Side-chain replacements in a nanobody against LptA

The target was the lipopolysaccharide transport periplasmic protein LptA from Rhodobacterales.

Target sequence: MYQFLRALCLAAVFALPAVAQQANIRFGGLQQDSSLPVEVTSDSLSVDQGSGAAVFTGNVMAKQGDMRLTAENIRVEYTSDGDGIDRLIATGNVTLVSPTDAAEASEAVYTIASGTVVMTGDVLLTQGRAAISGQELTVNLQDGTGTMTGGVKTVFQPGEAP

Starting nanobody, numbered sequentially along the chain: EVQLVESGGGVVQPGRSLRLSCAASGFTISGYSMHWVRQAPGKGLEWIGNIGSGGLIIYNPSLKSLVTISRDDSTNTLYLQMNSLRAEDTAIYYCARSPTDRPTMDNLDFDYWGKGTLVTVSS

Every structure and effect described here was computed by modelling the interface, not measured.

Round 1. The CDR3 pair P99E/M105F came out far ahead of the starting design in the prediction. Binder M105 had rested on target L45 alone, whereas F105 covered L45, S46 and V47, suggesting that a broad ring suited this strand. Position 99 only grazed target D83 with either residue, and binder D101 gained a hydrogen bond to the backbone of target G84. This round could not divide the credit, and both replacements entered the reference, the best design so far.

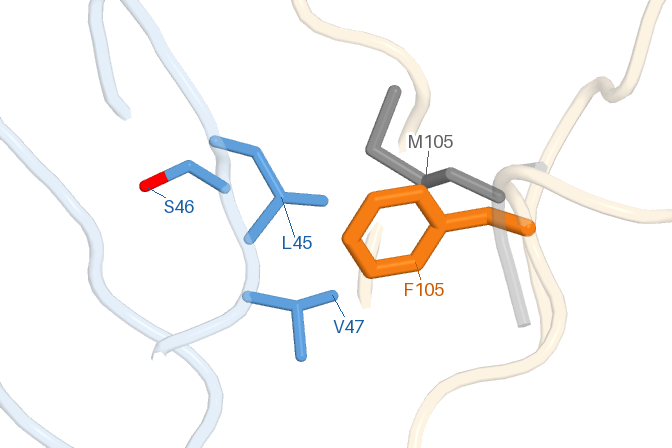
M105F beside target L45, S46 and V47, with the old side chain gray, the new one orange and target residues blue. Here and below, any dashes link polar atoms that lie close in one sampled model; the description keeps to bonds found in a majority of the models.

Round 2. With L56V in CDR2, the modelled interface deteriorated sharply. Leucine had reached target V38, V76, Y78 and I85, while valine kept only V38 and I85. The bond from binder D101 to target G84 also disappeared. Shortening this side chain alone probably left a hydrophobic patch underfilled, and L56 stayed.

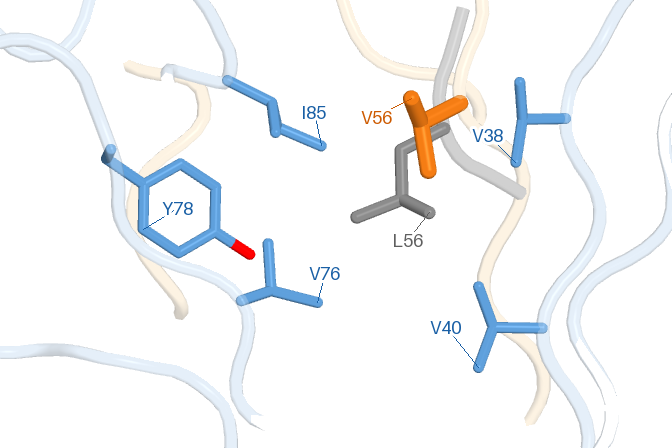
L56V among target V38, V40, V76, Y78 and I85.

Round 3. G55S, also in CDR2, was expected to give a stronger binder. The backbone hydrogen bond with target V38 persisted, and serine added packing against target P37, a plausible benefit of having a side chain here. S55 joined the reference.

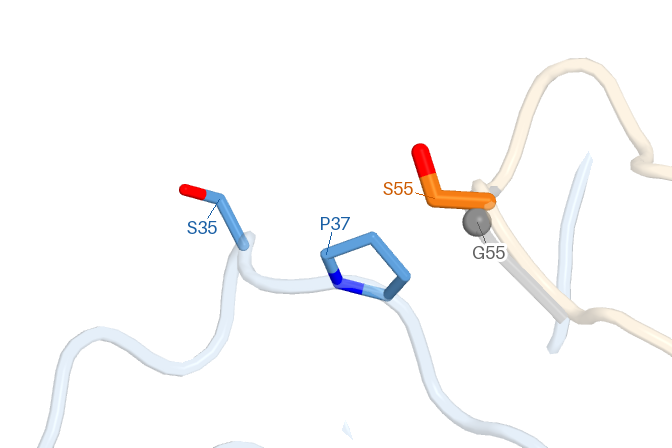
G55S near target S35 and P37.

Round 4. The reversal F105M fell behind the reference in the prediction. Methionine held on to target L45 but gave up S46 and V47. Because binder E99 remained, this comparison isolated a contribution from phenylalanine, probably through its wider coverage of the strand. F105 was kept.

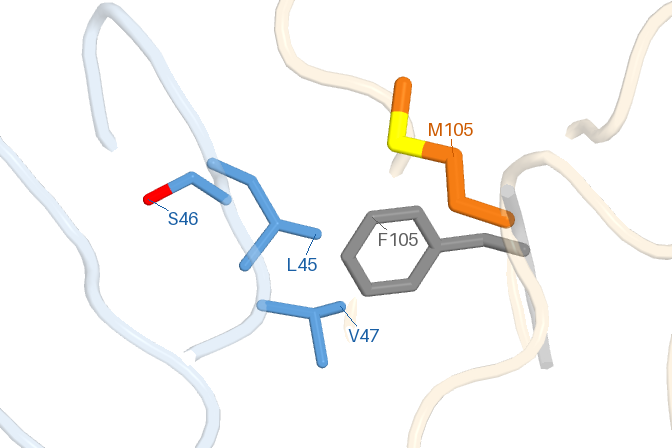
F105M alongside target L45, S46 and V47.

Round 5. N107S in CDR3 made for a much weaker predicted binder and was dropped. Neither residue had a lasting contact with the target, so direct contacts did not explain the result. Binder F105 did lose its packing on target S46, which may mean that N107 helped shape the loop.

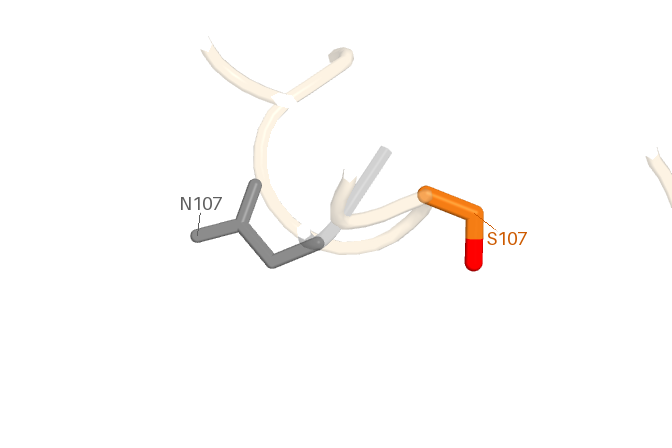
N107S, with the old binder laid onto the new pose and no target residue close enough to draw.

Round 6. Under L56V/P103A, the modelled interface deteriorated greatly. Of leucine's target partners, V56 retained only I85. In CDR3, A103 still lay against target V47 and A54, but exchanged proline's packing on Y78 for hydrogen bonds from its backbone to Y78 and the G52 backbone. Binder D101 gained a bond to target Y78 and contact with G84, while binder R102 lost its bond to target T79. The added hydrogen bonds apparently did not repay the losses, and neither replacement was adopted.

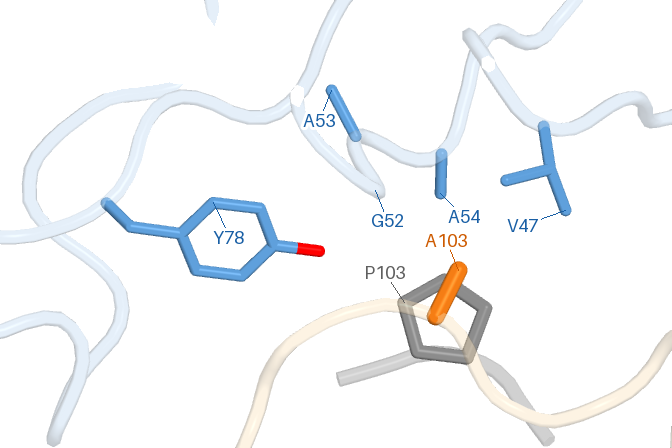
P103A with target V47, G52, A53, A54 and Y78.

Round 7. The prediction placed R102K/D106L far behind, leaving the reference unchanged. Lysine preserved packing on target Y78 and G82 but lacked arginine's hydrogen bonds to the backbone of T79 and S80: equal charge does not give equal bonding geometry. Binder D106 had bonded to target Q49, whereas leucine merely brushed V47, and binder F105 slipped off target S46. Either replacement could have caused the decline.

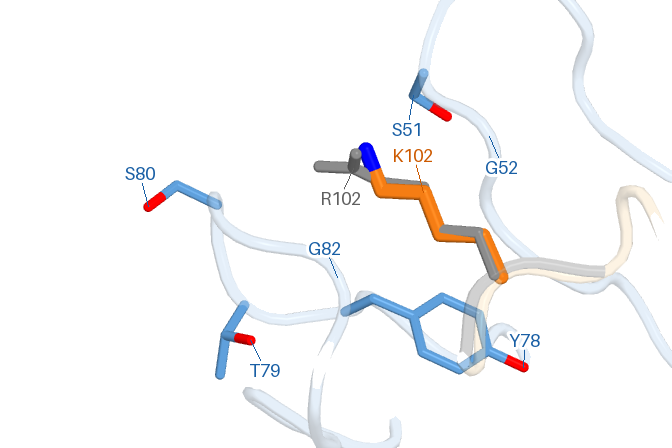
R102K near target S51, G52, Y78, T79, S80 and G82.

Round 8. I57L/D101G was expected to bind far more weakly and was set aside. L57 reproduced isoleucine's backbone bonds with target V38 and V40 and its packing on E39, although binder Y59 lost its hydrogen bond to target E39. G101 gave up aspartate's packing on target Y78 and D83 and its bonds to G82 and G84. Those losses, with glycine's flexibility, made position 101 the likelier cause, though it was not tested alone.

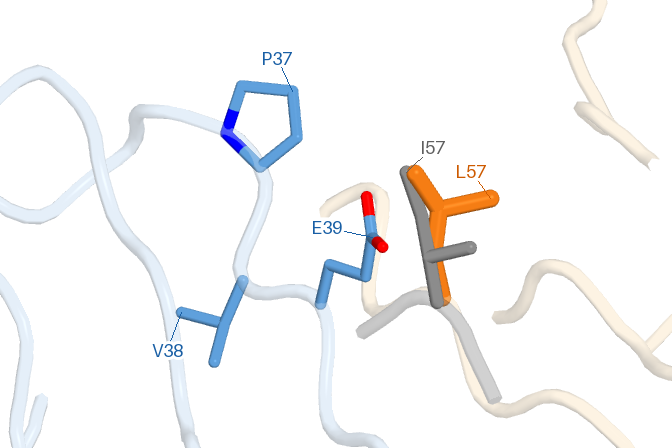
I57L beside target P37, V38 and E39.

Round 9. With S55L, the modelled interface improved, and leucine was carried forward. Its partners were the same as serine's: packing on target P37 and a backbone bond with V38. The contacts alone therefore did not explain the gain, but a larger nonpolar side chain may have covered the proline ring better, consistent with the progression from glycine through serine to leucine.

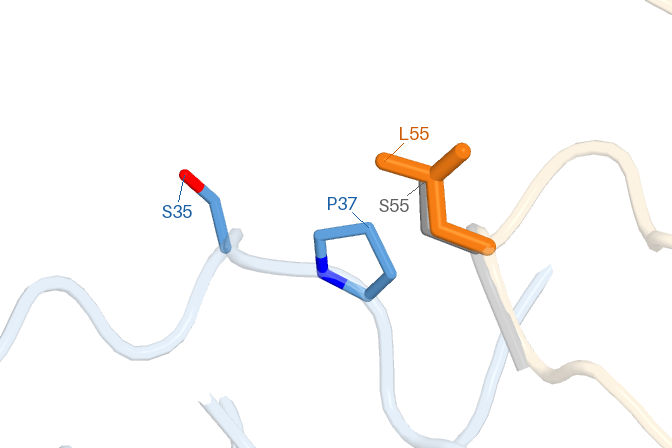
S55L next to target S35 and P37.

Round 10. L55S/D101N/R102E/P103F came out far behind in the prediction and was discarded. The binder could not be placed reliably, so its new contacts were unknown. In the reference, binder residues 101 to 103 had all packed against target Y78, with D101 and R102 also bonding to nearby target backbone. Removing one charge, reversing another and enlarging the proline may together have disrupted that fit, while L55S undid an earlier gain.

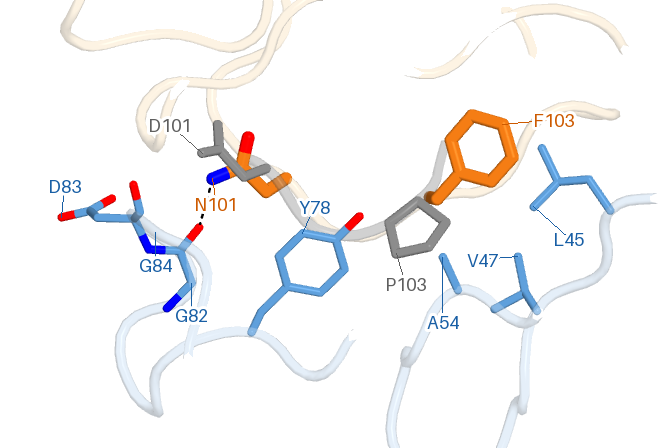
P103F and D101N with target L45, V47, A54, Y78, G82, D83 and G84.

Round 11. S33G/L56V/I58F/T100S came out ahead in the prediction and became the reference. Binder I58 had touched only target F56, whereas F58 also reached V40, V76, I85 and L88. Binder V56 left target V38 and Y78 and sat against I85 and I112. The larger ring may have filled enough of the hydrophobic patch to accommodate the valine that had been costly alone.

Binder S100 packed on target D83, where threonine had only skimmed G82, and position 33 in CDR1 had no persistent contact before or after. Binder Y59 added a backbone bond with target V40. Binder D101 moved its backbone bond from target G82 to D83 and its packing from Y78 to I85, while binder S53 lost a bond to target D83. No single replacement could be credited.

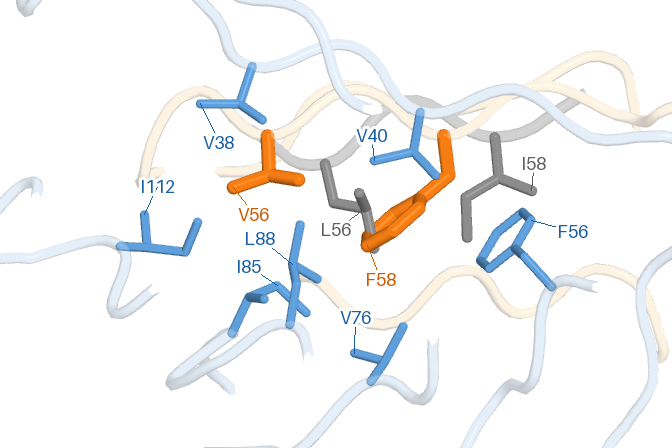
I58F and L56V among target V38, V40, F56, V76, I85, L88 and I112.

Round 12. For F58Y/R102Q, the expectation was a much weaker binder, and the reference stood. No dependable binding arrangement emerged, leaving only the old contacts to reason from. Tyrosine would have brought a hydroxyl into the nonpolar surroundings of binder F58, and glutamine would have shortened and neutralized the side chain lying on target Y78 and G82. Either might have been responsible.

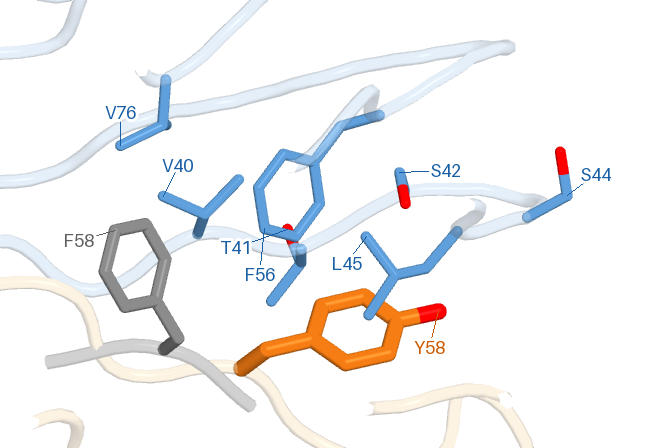
F58Y with target V40, T41, S42, S44, L45, F56 and V76.

Round 13. The modelled interface deteriorated severely with L55Q/F58I/R102Y/F105E, and none was retained. The variant's position on the target was uncertain. It had lost the rings at binder 58 and 105, put polar or charged groups where nonpolar ones had met target P37 and L45, and removed R102. Pairing I58 with the short V56 may also have underfilled the hydrophobic patch, as proposed in round 2.

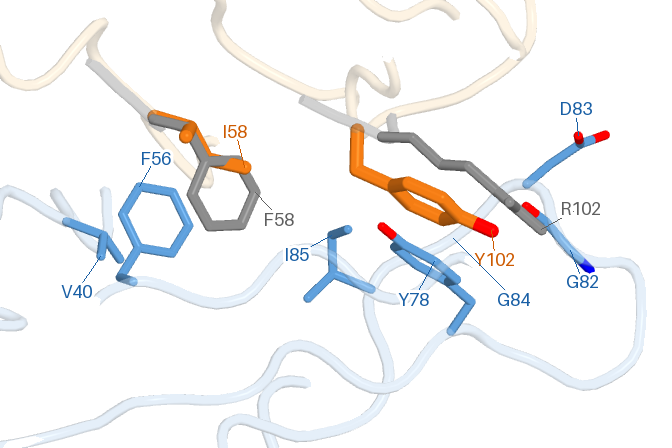
R102Y and F58I, with the variant laid onto the earlier design's pose, near target V40, F56, Y78, G82 and I85.

Round 14. E99G/P103M landed far behind in the prediction and was not taken up. Position 99 remained marginally in touch with target D83. M103 kept proline's contact with target A54 and added a bond from its backbone to Y78, while binder Y59 lost its backbone bond with target V40. These modest changes did not readily explain so large a drop, though gaining a glycine and losing a proline may have loosened CDR3.

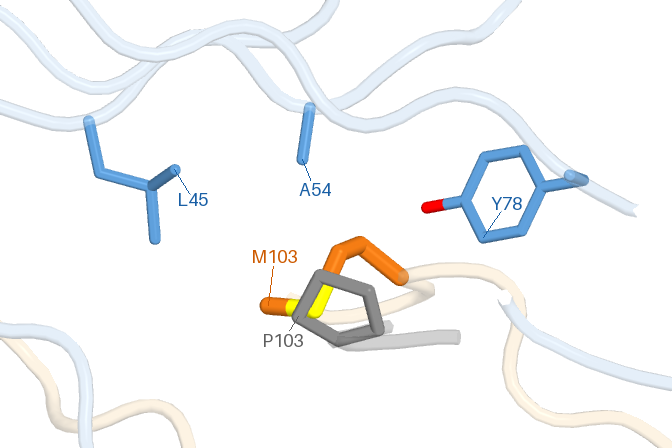
P103M beside target L45, A54 and Y78.

Round 15. V56M/D101K/R102L/P103F was predicted to be a far weaker binder, and the reference was retained. No trustworthy placement was found from which to read new contacts. Previously, binder V56 had met target I85 and I112, and binder residues 101 to 103 had engaged target D83, I85, G82, Y78 and A54. As in round 10, changing the charge and shape of this CDR3 segment was a plausible cause, but a cost from methionine could not be excluded.

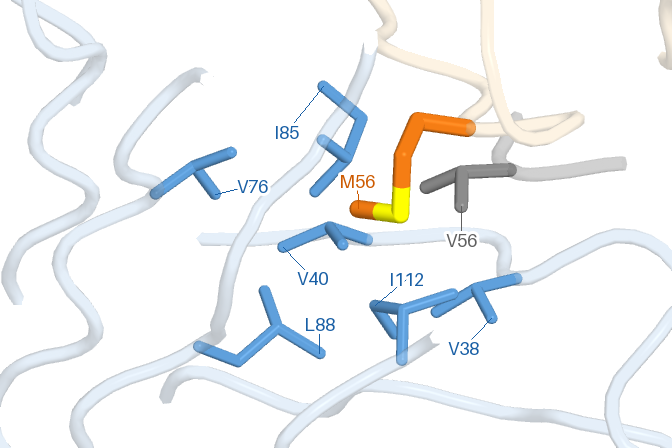
V56M among target V38, V40, V76, I85, L88 and I112.

The best design overall came from round 11. It carried S33G/G55L/L56V/I58F/P99E/T100S/M105F, had a confidently modelled interface, and finished far ahead of the start in the prediction.

Final sequence: EVQLVESGGGVVQPGRSLRLSCAASGFTISGYGMHWVRQAPGKGLEWIGNIGSGLVIFYNPSLKSLVTISRDDSTNTLYLQMNSLRAEDTAIYYCARSESDRPTFDNLDFDYWGKGTLVTVSS

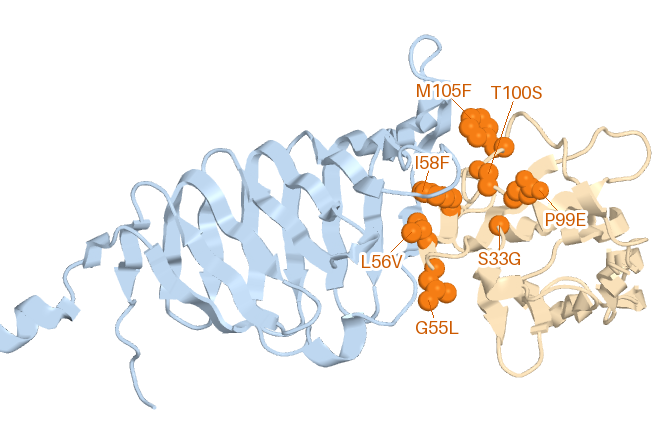
The whole final complex, with the target pale blue, the binder pale orange and side chains that differ from the start as orange spheres.

The predictions favored a CDR2 that paired its backbone, at binder positions 55, 57 and 59, with target V38 and V40. Its preferred side chains were nonpolar: leucine at 55 against target P37, and enough combined bulk at 56 and 58 to cover the patch around target F56, V76 and I85. In the framework, which was never varied, binder W47 and P61 met target L45, and binder K64 formed a salt bridge with target D43.

In CDR3, the predictions favored phenylalanine at 105 along target L45 to V47, with binder D101, R102 and P103 preserved against target D83, Y78 and A54, although those binder residues were only ever replaced in combinations. They argued against shortening binder 56 while 58 remained isoleucine, against combinations that put polar groups at 58 or 105 or rewrote 101 to 103, and against serine in place of N107, even though that residue made no steady contact with the target.